A tryptophan on one of the strands of a SPOR domain-containing protein, from an unclassified Thermus, offered a broad aromatic surface to a nanobody. The binding effects described here are plausible, but both they and the structures were computed, not measured. Numbering is sequential along each chain, without an antibody scheme.

Target sequence: MNTVHEMGLRAHQAEAVRKRLKGMGYQVDVAQRRHSVEAWAIYDGRTVGYGSGRDALEALRSLAGDLGVEVQP

Starting nanobody: QVQLVESGGSLVQPGGSLRLSCAASGRTLDIVIIGWFRQAPGKEREFVAAIMWNGRHKNYADSAKGRFTLSRDNTKNTVYLQMNSLKPDDTAVYYCAASTRRYYSDSAEDFDYWGQGTQVTVSS

A model of the two together, with the target as the first chain:
């Protein structure tokens, strides 16, 4: 059973991934879709990476993997 | 603007193989996704496959899975659709399309640029 605490923890983890990518110079867009979440990386005005998942954390981890960026578990 | 030119459509026997090409020109750095669609006579245009311009993410319609493979030549602005185990039901005009939007879609209305199409005919 999911709790408010678990959802808050996943949101903090997602923000950490997002901040790490931004620190490396990527612009990161996260968008909710009908059945998934997408994450996109932009560098120098160009789309360079893509990830998807069931929620923002999964999508951002997928994006980091696409870019070859290691992220903390 | 982006211009797309398909090539490689041909007559082929059932069970045969064919490789389609989609060459992009113009503002190709704006491309996010290249998709392939097809339209048989009297039918609506249907999604076949799509690939992110970075070459790493691919999506296939159920009818294409296991038989069709997308690839991108990193040295050219060209996407390929390798079609194997072709069936008469694959007969159609094949179109490539490009989207400049960050939205990974299989719907034709989400693609902004279209080629003229290339005819694929699978017949004995």
């Amino acid at each position: 059973m999911n709790t408010v605490h678990e959802m808050g923890l996943r949101a903090h983890q997602a923000e950490a991934v997002r901040k790490r990518l931004k620190g490396m110079g990527y612009q990161v867009d996260v968008a909710q879709r009908r059945h998934s979440v997408e994450a996109w990386a932009i560098y120098d005005g160009r789309t360079v990476g893509y990830g998807s998942g069931r929620d923002a954390l999964e999508a951002l981890r997928s994006l980091a993997g696409d870019l070859g960026v290691e992220v903390q578990p | 603007q982006v211009q797309l030119v398909e090539s490689g459509g041909s007559l082929v026997q059932p069970g045969g193989s064919l490789r389609l090409s989609c060459a992009a020109s113009g503002r190709t750095l704006d491309i996010v996704i290249i998709g392939w669609f097809r339209q048989a006579p009297g039918k609506e245009r249907e999604f076949v496959a799509a690939i992110m311009w970075n070459g790493r993410h691919k999506n296939y319609a159920d009818s294409a899975k296991g038989r069709f493979t997308l690839s991108r030549d990193n040295t050219k602005n060209t996407v390929y659709l390798q079609m194997n185990s072709l069936k008469p039901d694959d007969t159609a005009v094949y179109y490539c399309a490009a989207s400049t939007r960050r939205y990974y879609s299989d719907s034709a209305e989400d693609f902004d640029y279209w080629g003229q199409g290339t005819q694929v005919t699978v017949s004995s």

That tryptophan, the target's W40, initially met binder residues from every loop: V32 of CDR1, M52 of CDR2, and R102 and Y104 of CDR3. To one side, the binder's N54, R56 and H57 hydrogen-bonded to the target's helical D66. Each variant was built on the current lead, the best design so far, and compared with it.

With N54F in CDR2, predicted binding was much stronger. The asparagine's hydrogen bond to target D66 gave way to a phenyl ring lying against target R46, and the binder's M52 reached target V48. Binder L29 lost its contact with R46, while R56 and H57 each gave up a hydrogen bond. Nonpolar packing apparently outweighed these losses, and the variant became the current lead.

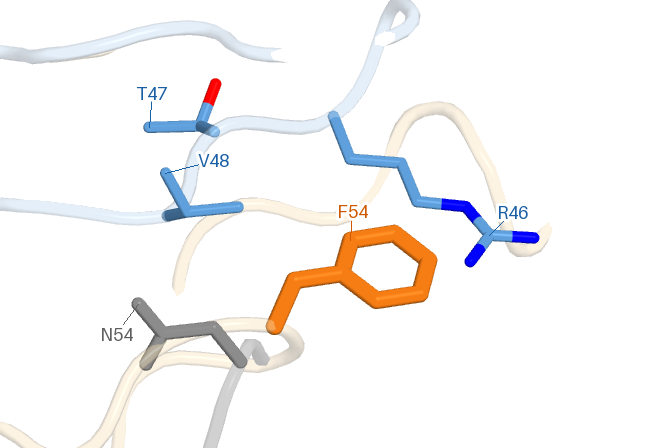
N54F near target R46, T47 and V48, with the old binder laid onto the new pose, the old side chain gray, the new one orange and target residues blue. Dashes in these pictures mark polar contacts in a single prediction; the text goes by what most predictions agree on, which may be fewer bonds.

R102L, in CDR3, was predicted to destabilize the complex severely. The arginine had formed a salt bridge with target D29, hydrogen-bonded to T47 and rested against W40, I42 and T47. Leucine kept the backbone hydrogen bond to target R33 but contacted only D29 and W40 besides, probably for want of reach and a charged tip.

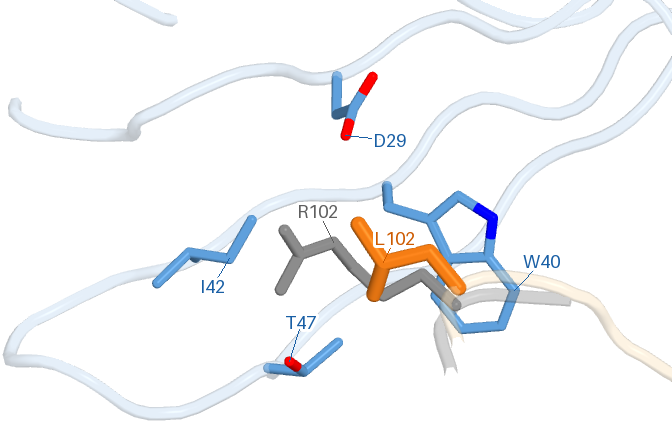
R102L with target D29, W40, I42 and T47.

The CDR2 variant R56Y was expected to be a far weaker binder. Arginine had hydrogen-bonded to the backbone of target G65 and D66, whereas tyrosine found no stable contact. A rigid aromatic ring may have fitted poorly at this helix end.

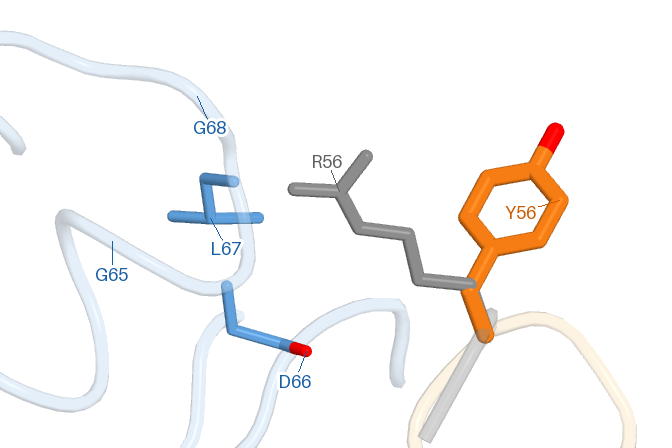
R56Y beside target G65, D66, L67 and G68.

Y104H, in CDR3, left predicted binding much weaker. Tyrosine had lain against target W40 and Y50, with its backbone hydrogen-bonded to E38. Histidine retained only Y50, and the binder's R102 lost its hydrogen bond to T47. The smaller, more polar ring seemed ill suited to this aromatic patch.

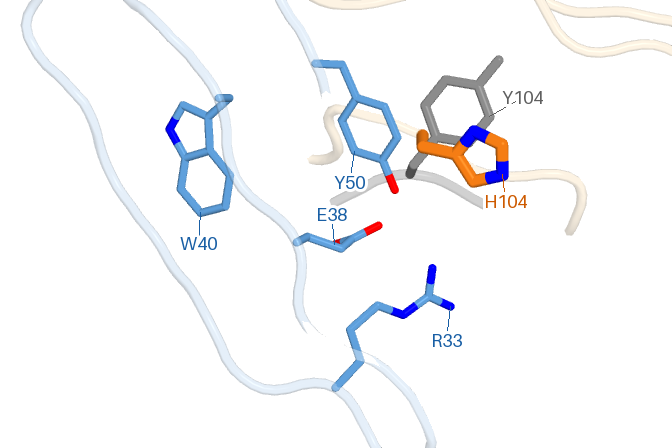
Y104H with target R33, E38, W40 and Y50.

I33R, in CDR1, was predicted to stabilize the complex and was carried forward. The isoleucine had only grazed target W40, and the arginine made no persistent contact. The binder's L29 returned to target R46, suggesting an indirect effect on the loop, but the contacts gave no firm explanation.

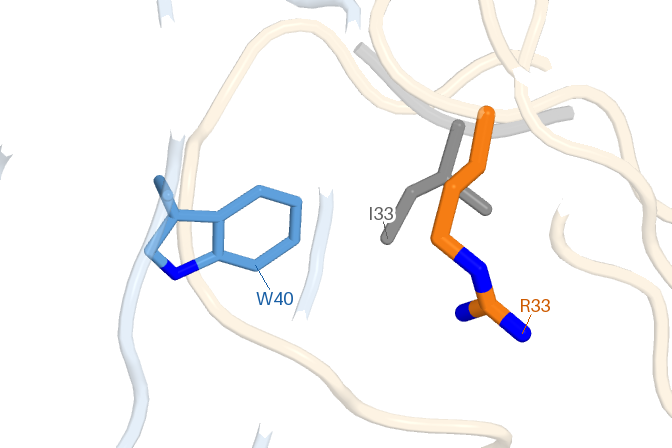
I33R near target W40.

L29F, also in CDR1, left predicted binding essentially unchanged and was not kept. Leucine and phenylalanine both leaned on target R46, so the larger ring evidently added little.

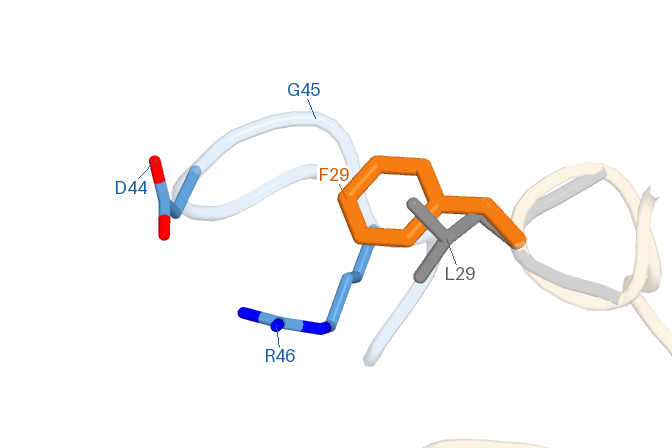
L29F beside target D44, G45 and R46.

Pairing R56Y with R102G gave a variant expected to bind far more weakly. Binder R56 had been hydrogen-bonding to the backbone of target D66 and L67, and glycine removed the side chain that linked position 102 to D29, W40, I42 and T47. The variant could not be placed reliably on the target. R56Y had already fared badly alone, so the glycine's share was unknown.

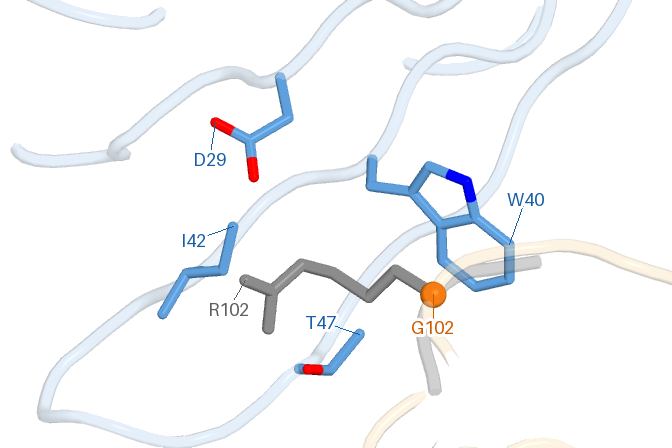
R102G with target D29, W40, I42 and T47, the variant laid onto the earlier design's pose.

A108E, in CDR3, made no appreciable difference to predicted binding, and the current lead stood. Neither alanine nor glutamate engaged the target consistently, leaving the added charge without a partner there.

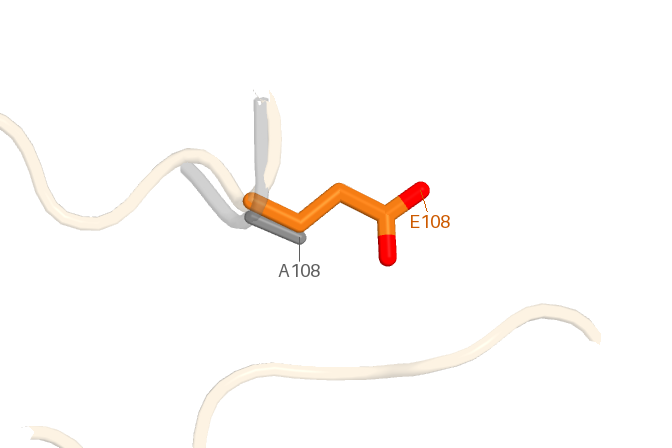
A108E, with no target residue close enough to be drawn.

For R56D, predicted binding was far weaker. Arginine's hydrogen bonds to the backbone of target D66 and L67 were replaced by no dependable binding arrangement. Aspartate cannot donate such bonds, and its negative charge was probably repelled by D66 and the carbonyl oxygens at the helix end.

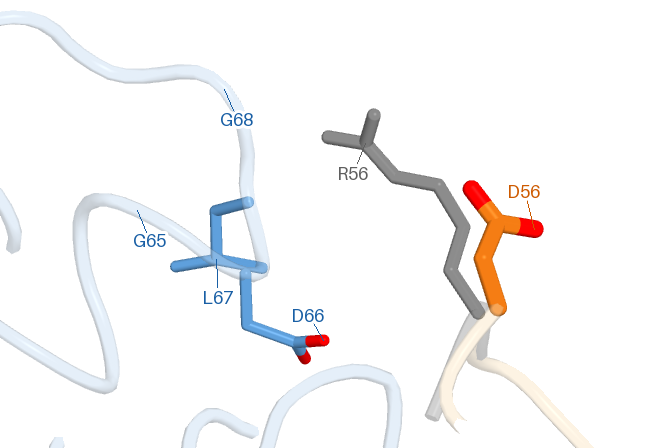
R56D with target G65, D66, L67 and G68, the variant laid onto the earlier design's pose.

F54S was expected to be a weaker binder. Phenylalanine had by then been covering target R46 and V48; serine touched only V48, and the binder's M52 lost T47 and V48. Binder R56 gained a salt bridge to D66, and both it and H57 gained hydrogen bonds to the target backbone. Once again, extra polar contacts seemed to be worth less than the packing that accompanied a ring.

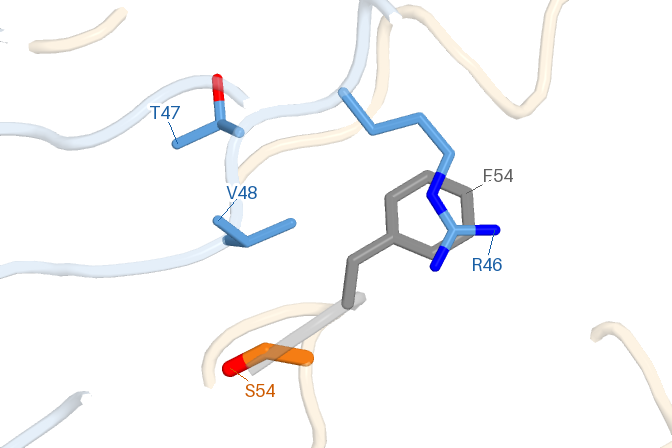
F54S near target R46, T47 and V48.

Together, V32Y and R56N were predicted to destabilize the complex greatly. The valine had nestled against target W40 and T47, and the arginine had bonded to the backbone of D66 and L67. No trustworthy pose emerged. Tyrosine may have crowded the valine's niche, or asparagine may have suited the helix end poorly, but the two effects could not be separated.

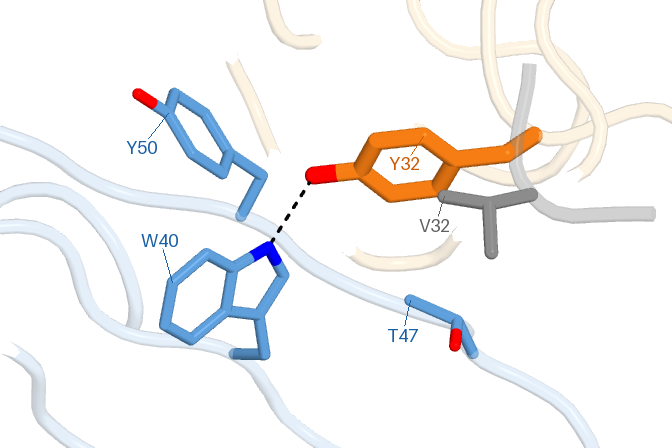
V32Y with target W40, T47 and Y50.

R102F yielded much weaker predicted binding. Arginine had tied together target D29, R33, W40, I42 and T47, whereas the phenylalanine variant had no well-defined position on the target. Like leucine, the ring supplied nonpolar surface but could form neither the salt bridge nor a side-chain hydrogen bond, which likely explained the loss.

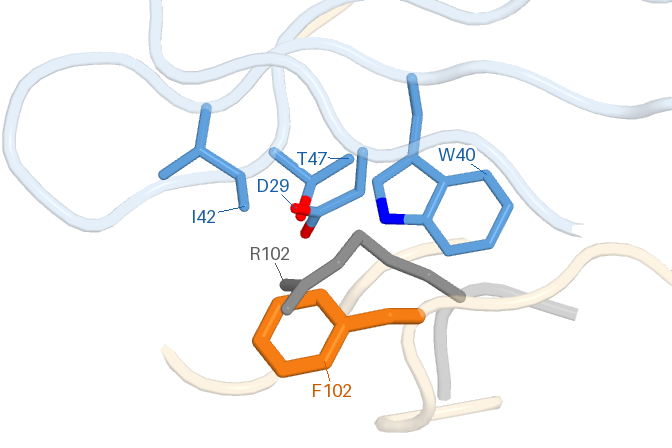
R102F with target D29, W40, I42 and T47.

The variant combining W53F in CDR2 with Y104M was expected to be a stronger binder and became the current lead. Neither residue at binder position 53 held a lasting target contact. Methionine preserved the tyrosine's contacts with target W40 and Y50 and its backbone hydrogen bond to E38, while binder F54 lost V48. A flexible, nonpolar chain may have settled well against the aromatic pair, but the contacts did not explain the gain, and neither edit could be credited alone.

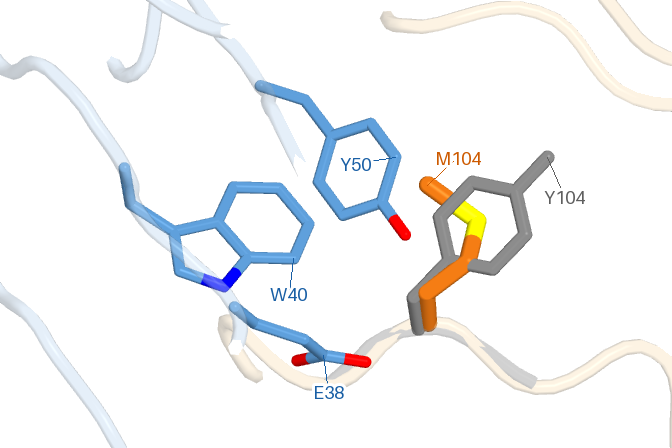
Y104M with target E38, W40 and Y50.

F54Y with the CDR3 edit Y103K had a roughly neutral effect on predicted binding, and the pair was not retained. The ring at binder position 54 still met target R46, and lysine took over the tyrosine's contact with target R33 despite their like charges. Both positions appeared tolerant of these changes, although opposing effects could have cancelled.

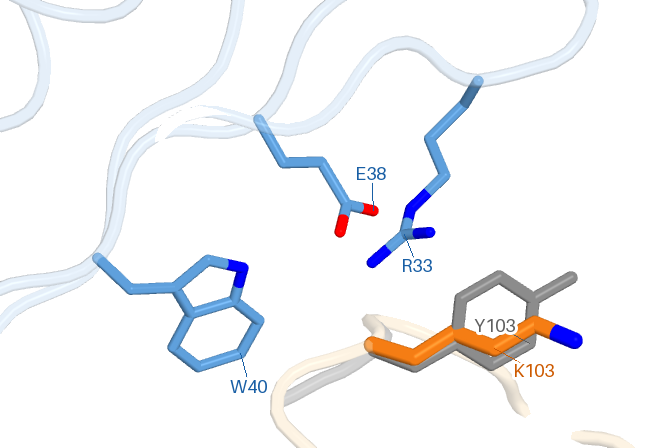
Y103K with target R33, E38 and W40.

G55N, in CDR2, was predicted to destabilize the complex sharply. Glycine had just brushed target T47 and V48, and with asparagine the binding geometry became uncertain. There may have been no room for a side chain so near the strand, or the loop may have needed glycine's backbone freedom.

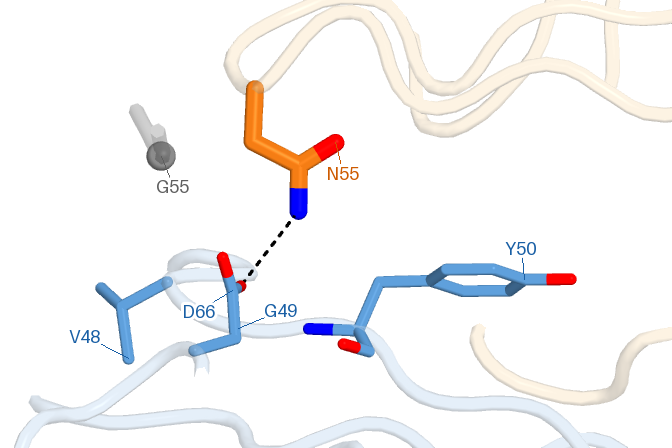
G55N near target V48, G49, Y50 and D66.

With L29I, predicted binding stayed about level, and leucine was retained. Isoleucine kept the contact with target R46 and added the loop residue G45, to no evident benefit.

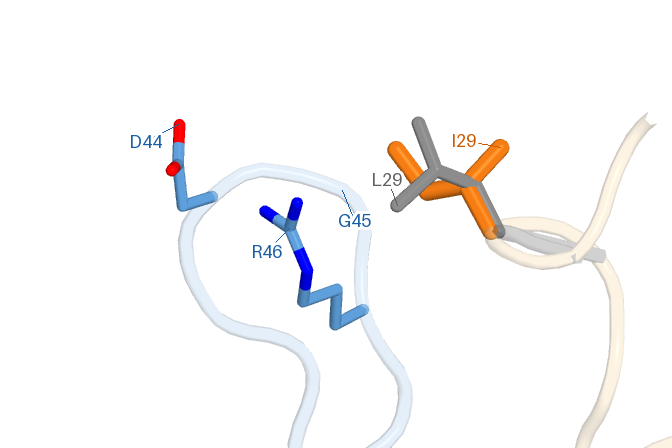
L29I beside target D44, G45 and R46.

R56L was expected to bind about as well as the current lead and did not replace it. Arginine's hydrogen bond to the backbone of target D66 disappeared, and leucine merely skimmed V48 and D66. That bond thus seemed dispensable, at least in this design. The earlier losses with tyrosine and aspartate more likely reflected an awkward shape or charge.

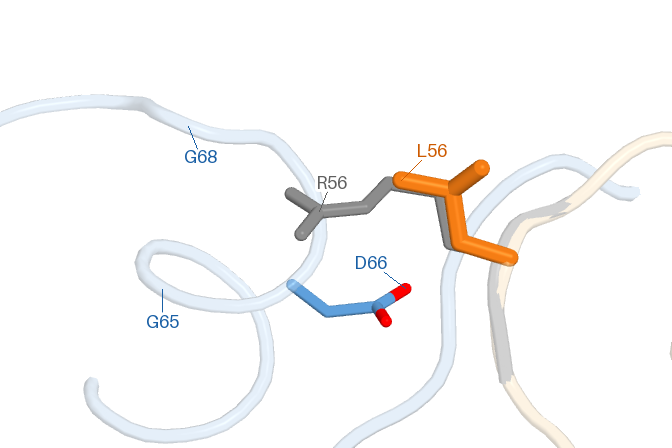
R56L near target G65, D66 and G68.

The best design overall carried I33R, W53F, N54F and Y104M. Its interface was modelled with confidence, and its predicted binding was far stronger than that of the starting nanobody.

Final nanobody: QVQLVESGGSLVQPGGSLRLSCAASGRTLDIVRIGWFRQAPGKEREFVAAIMFFGRHKNYADSAKGRFTLSRDNTKNTVYLQMNSLKPDDTAVYYCAASTRRYMSDSAEDFDYWGQGTQVTVSS

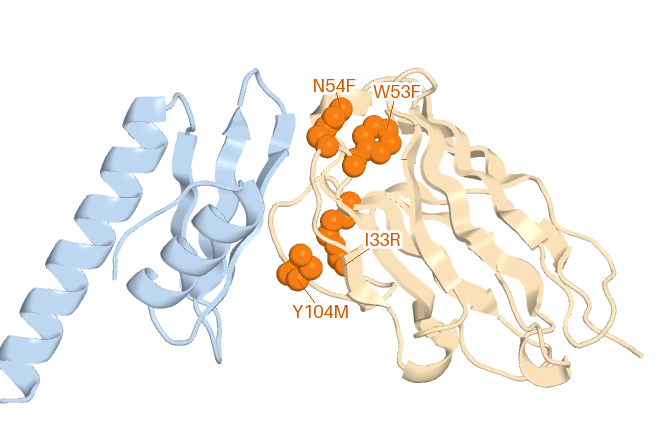
The whole final complex, with the target pale blue, the binder pale orange and the side chains that differ from the start shown as orange spheres.

The predictions favored a binder that covered the target's W40 and the neighboring strand from T47 to Y50 with nonpolar side chains, while pairing a positive charge with D29. Binder R102 served both purposes, and neither leucine nor phenylalanine could replace it. Methionine or tyrosine at binder position 104 suited target W40 and Y50, and an aromatic ring at 54 suited target R46 better than a small polar residue. Binder V32, M52 and H57 completed the cover, though none was varied alone. Arginine was preferred to isoleucine at binder position 33, for reasons that remained unclear.

The edges allowed more freedom: leucine, isoleucine or phenylalanine at binder position 29, arginine or leucine at 56, and alanine or glutamate at 108. The predictions argued against histidine at 104, tyrosine or aspartate at 56, asparagine in place of G55, and trading the packing around position 54 for additional hydrogen bonds.